# Editing a minibinder against a UPF0297 protein

The target is the UPF0297 protein KGMB03357_05730, or possibly one domain of it. Its binding site is mostly helical, mixing hydrophobic and charged side chains. All structures and binding outcomes here are computed rather than measured.

Target sequence: MANLHETQYFGRLEKEPENEAKRILMAVSNALREKGYNPVNQIVGYILSGDPTYITSYQNARVLIRKLERDELLEELVKDYLDRNE

Starting binder, 73 residues in three helices: SSRRARLIALLEEHADNDPLIKELLDALKALEDSDDDDDDDSTSEALKRFARVARQLVKVFINGTAAQDEESQ

Structure prediction before any mutation:
Amino acid sequence: MANLHETQYFGRLEKEPENEAKRILMAVSNALREKGYNPVNQIVGYILSGDPTYITSYQNARVLIRKLERDELLEELVKDYLDRNE
Amino acid sequence: SSRRARLIALLEEHADNDPLIKELLDALKALEDSDDDDDDDSTSEALKRFARVARQLVKVFINGTAAQDEESQ
Repeated sequence: MANLHETQYFGRLEKEPENEAKRILMAVSNALREKGYNPVNQIVGYILSGDPTYITSYQNARVLIRKLERDELLEELVKDYLDRNE
Repeated sequence: SSRRARLIALLEEHADNDPLIKELLDALKALEDSDDDDDDDSTSEALKRFARVARQLVKVFINGTAAQDEESQ
């Protein structure tokens, strides 16, 4: 039993830009779309109400969106908007 | 909260140059003002204003990341 090299071949998980809020929003949007919802309507409903049932439980989207406070979510939307309308 | 303060600072930095950002800033301030006063009409108008801006922001995000379908045929 000499082989003990669990290689950390990756060092760390490869990371895109450290923008967890953006990744969560993208994953939630995709899950909503796959379930036949309009992601805009459902995400806005969640933002307005704080009610997570607007977000499908499919692909753990509901768990993911609950990791973001409303102000974090808004901040990410604003940052994304500004980057695109530059 | 401190997250709200950071959001407000970001909005104030850009509000002079972007009417949508100005609208969001104004809507957030109006919602804070209605916090004490449980007046349904005032809160409802502030929420409608907020909803309009929020919808546009979400729409930009969704359209920018996944809405472009280069081959629908």

## Trial 1: L57W, F61I, G64Y

How should these binder edits affect binding?

Prediction: Likely far weaker than the starting design.

Binder F61 reaches target L25, M26, L77 and D80; the smaller isoleucine keeps only the last two. Y64 loses a backbone hydrogen bond to target R84. W57 adds target L77 and V78, apparently without compensating.

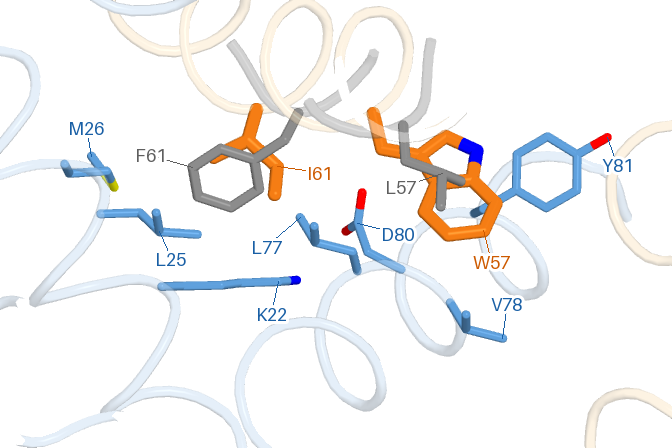
F61I and L57W near target L25, M26, L77 and Y81, with old side chains gray, new ones orange and target residues blue. Here and below, any dashes link polar atoms that lie close in one sampled model; some don't hold up in repeat predictions, and the text doesn't count them.

## Trial 2: S2P, A51G, Q56K

Is this set an upgrade?

Prediction: No, more of a sidegrade.

Glycine removes the methyl group resting on target L48, seemingly at little cost. Binder positions 2 and 56 have no lasting contact before or after.

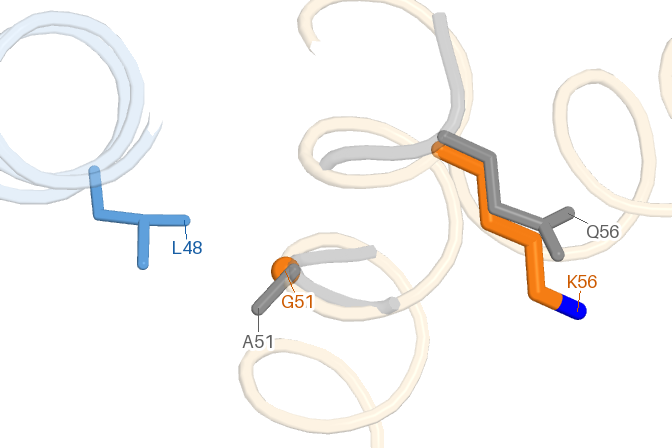
A51G and Q56K, with target L48.

## Trial 3: R4K, L7A, F61Y

True or false: these edits would favor binding?

Prediction: False; they would disfavor it.

K4 drops the salt bridge to target D71, and A7 gives up leucine's contacts with target D71, L74 and E75. These losses may outweigh the hydrogen bond Y61 adds to target E76.

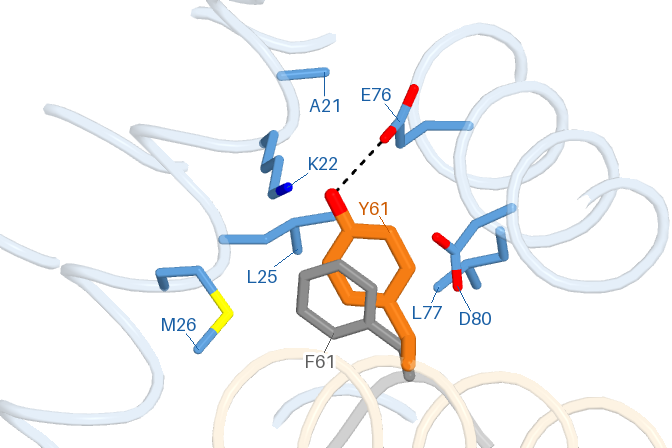
F61Y among target K22, M26, E76 and L77.

## Trial 4: R3P, I62V, Q68D

Does binding get better or worse here?

Prediction: Better, most likely.

The smaller V62 still sits against target P39 and V40. P3 loses arginine's salt bridges to target E69 and E72, and binder position 68 has no stable partner either way. The contacts don't explain the gain. All three edits enter the running best.

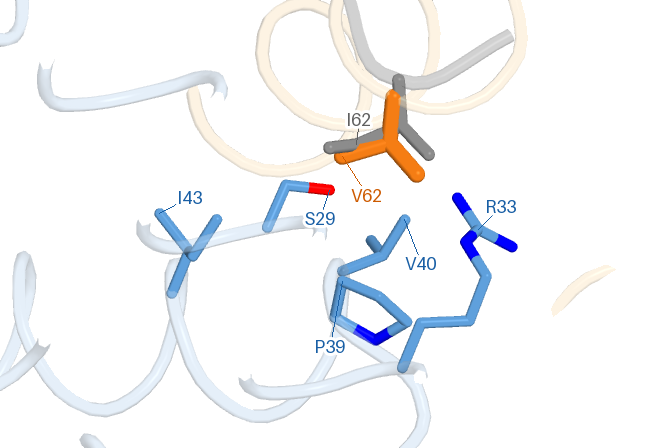
I62V beside target P39 and V40.

## Trial 5: L7N, L10Q, V62Q

Do these edits improve binding?

Prediction: No, they make it far worse.

On the binder's first helix, N7 loses target L74, and Q10 loses target V78 and L82. Polar amides probably suit this greasy surface poorly. Q62 gains a hydrogen bond to target S29 but leaves V40.

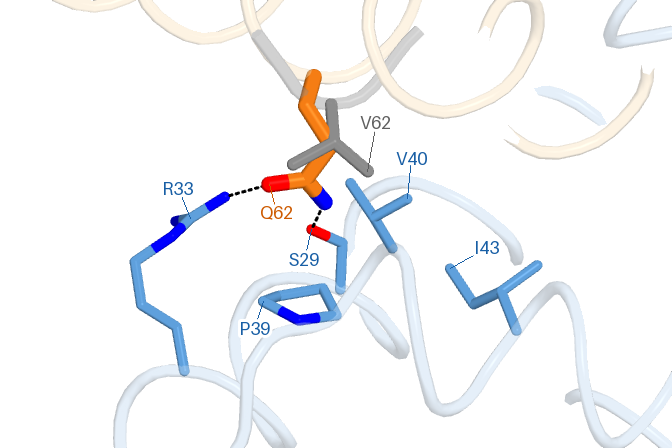
V62Q near target S29, P39 and V40.

## Trial 6: P3S, L7A, L11F, L24F

Is this combination likely to harm binding?

Prediction: Yes, likely very harmful.

A7 loses target D71 and L74, while S3 only grazes target E72, where proline rested. Both new phenylalanines touch target V78, but their bulk apparently cannot replace the lost packing.

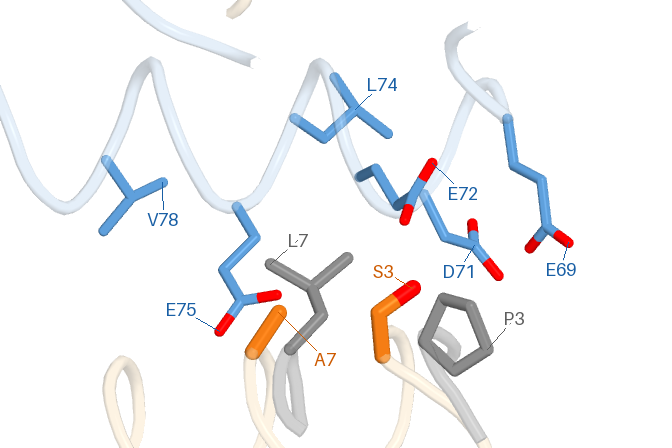
P3S and L7A facing target D71, E72, L74 and E75.

## Trial 7: A51V, V58M, F61I, V62Q

What should we expect relative to the running best?

Prediction: Likely much weaker binding.

Packing thins along the binder's third helix, a plausible cause. M58 loses target V44, I61 loses target L25 and M26, and Q62 largely releases target P39 and V40. V51 shifts from target L48 to V44.

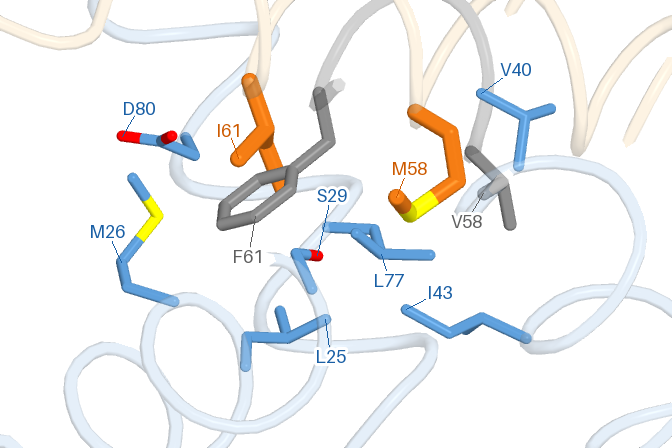
V58M and F61I with target L25, M26, V40 and L77.

## Trial 8: L7V, L10I, F61I

Are these swaps an upgrade?

Prediction: No, a downgrade.

V7 loses target D71, I10 trades target V78 and L82 for K79, and I61 misses target L25 and M26. All remain hydrophobic but now branch near the backbone, suggesting that shape matters too.

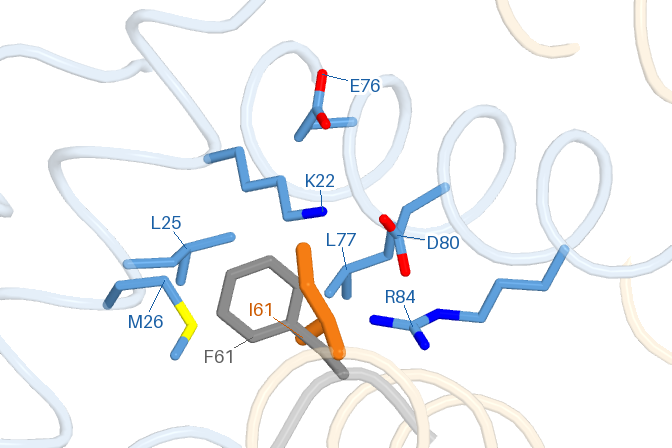
F61I near target L25, M26, L77 and D80.

## Trial 9: R6E, F50L, V58Q

True or false: this variant would bind better?

Prediction: False; it would bind far worse.

E6 turns a salt bridge with target E75 into likely repulsion. L50 loses the ring's contacts with target I47 and L74, and polar Q58 loses target V44 and L77. Any of these could contribute.

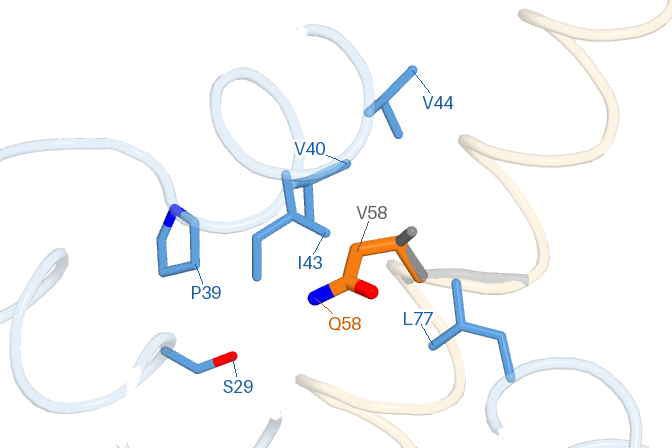
V58Q near target V40, V44 and L77, with the old binder overlaid on the new pose.

## Trial 10: D41V, S44A, A66L

Is binding better or worse with these edits?

Prediction: Better, most likely.

Binder positions 41 and 44 stay off the interface, and L66 merely brushes target R33. The benefit may be indirect: binder F61 now reaches target K22, T65 meets target M26, and G64's backbone hydrogen-bonds to target R84. All three edits carry forward.

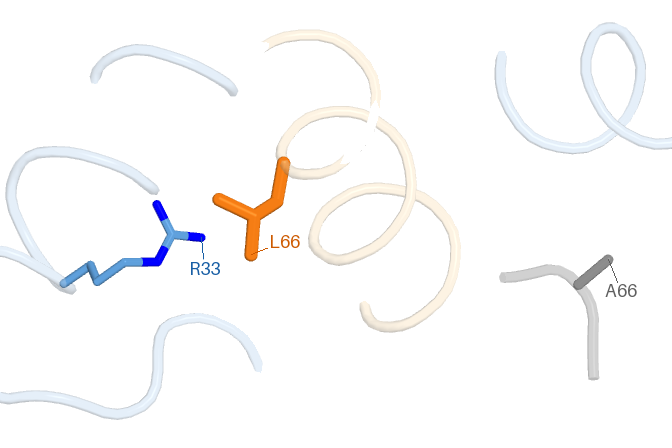
A66L and target R33, with the old binder overlaid on the new pose.

## Trial 11: L7T, H14L, F50W

Does this set improve binding?

Prediction: No, it makes binding much worse.

L14 keeps target L82, and W50 keeps target I47, L48 and L74. The shorter T7 loses target D71 and E75, while binder L10 slips off target V78 and L82. A loosened first helix may be responsible.

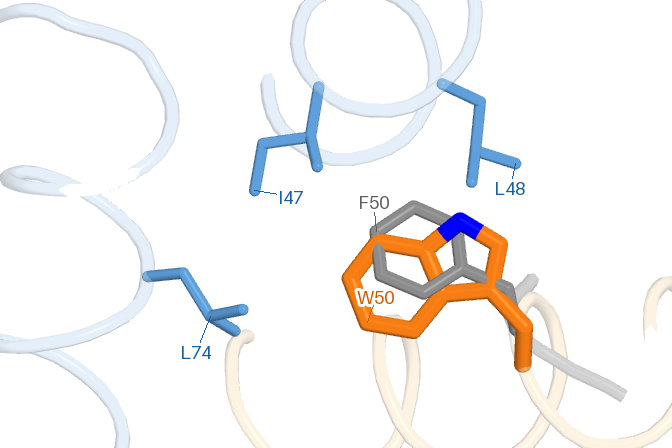
F50W with target I47, L48 and L74.

## Trial 12: F50M, G64D, T65Q

Are these edits likely to hurt binding?

Prediction: Yes, likely harmful.

Flexible M50 loses target I47 and L74. D64 forms a salt bridge with target R84 as binder D68 loses its own. Q65 adds hydrogen bonds to target S29 and N30, apparently too little to offset the losses.

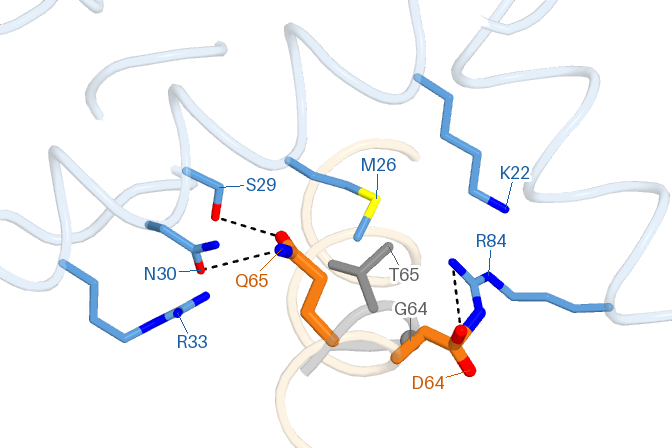
T65Q and G64D near target S29, N30 and R84.

## Trial 13: F61I, G64K, T65S

How should binding compare with the running best?

Prediction: Likely impaired.

I61 keeps phenylalanine's partners this time, though it may fit them less well. K64 exchanges the backbone hydrogen bond to target R84 for a salt bridge with target D80, close to the target's like-charged K22. S65 gains a hydrogen bond to target R33, but binder D68 loses its bridge to target R84.

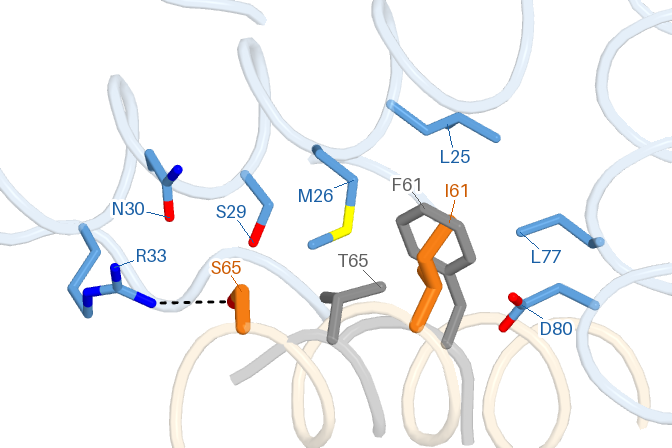
F61I and T65S with target M26, R33, L77 and D80.

## Trial 14: S2P, A5R, D35I, D69Y

Is this variant an upgrade?

Prediction: Yes, an upgrade.

None of the new side chains holds a target contact, and binder D69 only skimmed target M26. The contacts leave the gain unexplained; effects on the binder's own fold are possible. All four edits are kept.

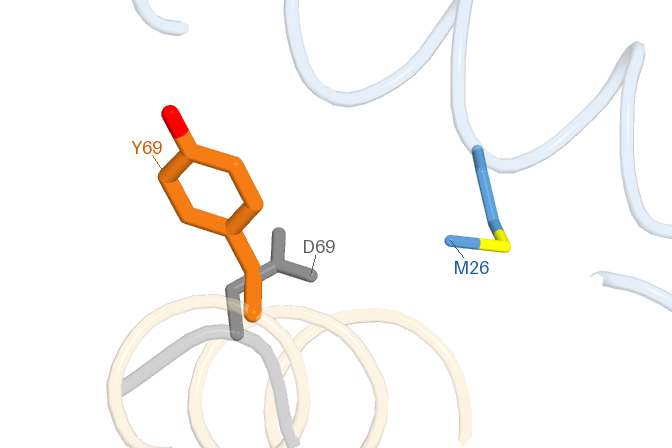
D69Y and target M26.

## Trial 15: D18E, I21R, V58L, L66F

True or false: this combination would favor binding?

Prediction: False; it would strongly disfavor it.

Charged R21, in the binder's second helix, loses isoleucine's packing against target V78 and Y81, a plausible cost. E18 and L58 keep their predecessors' partners, while F66 gains packing against target S29, N30 and R33.

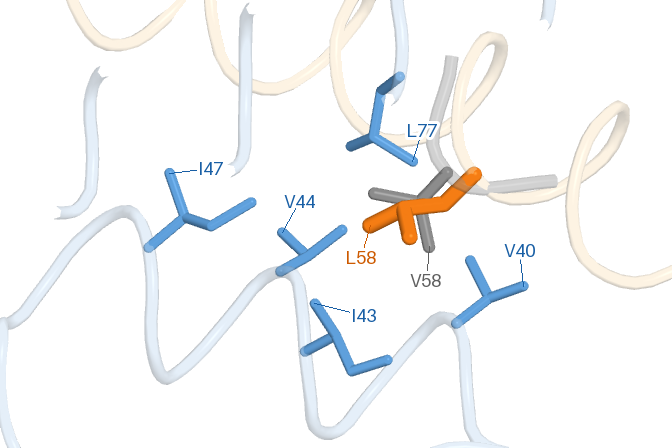
V58L among target V40, I43, V44 and L77.

## Trial 16: R6L, F50Y, A51G

Would this variant hold the target more tightly or more loosely than the running best?

Prediction: Most likely neither.

Y50 preserves a similar ring against target I47, L48 and L74. L6 gives up the salt bridge to target E75, and G51 scarcely reaches target L48, so both contacts look dispensable in this combination.

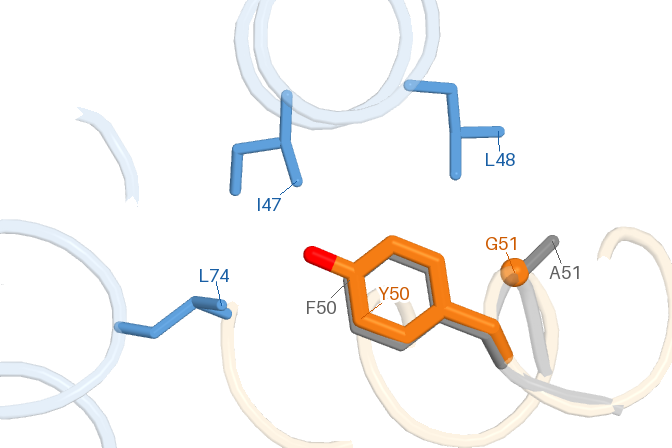
F50Y and A51G beside target I47, L48 and L74.

## The final design

The overall best comes from trial 14 and is predicted to bind far better than the start. It carries S2P, R3P, A5R, D35I, D41V, S44A, I62V, A66L, Q68D and D69Y.

Final sequence: SPPRRRLIALLEEHADNDPLIKELLDALKALEDSIDDDDDVSTAEALKRFARVARQLVKVFVNGTLADYEESQ

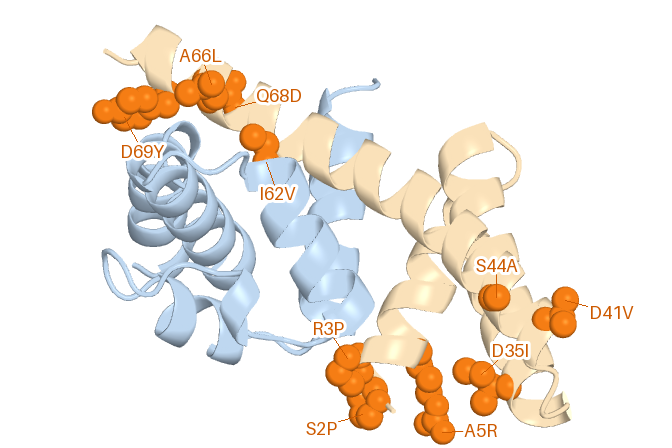
The final complex, with the target pale blue, the binder pale orange and side chains changed from the start as orange spheres.

## What this target wants

Edits always came in groups, so single-position preferences are inferences. The predictions favor preserving the hydrophobic center and editing around it.

On the binder's first two helices, that means leucine at 7 against target L74, leucine at 10 against target V78, and isoleucine at 21 against target V78, Y81 and L82. On the third, it means phenylalanine or tyrosine at 50 for target I47 and L74, compact valines at 58 and 62 around target V40, and phenylalanine at 61 spanning target L25, M26 and L77. The favored design also pairs binder R4 with target D71, and binder G64 and D68 with target R84.

The predictions disfavor variants that shorten binder L7, remove the ring at 50 or 61, or put polar side chains at 10, 21, 58 or 62. Added hydrogen bonds and salt bridges do not rescue those variants.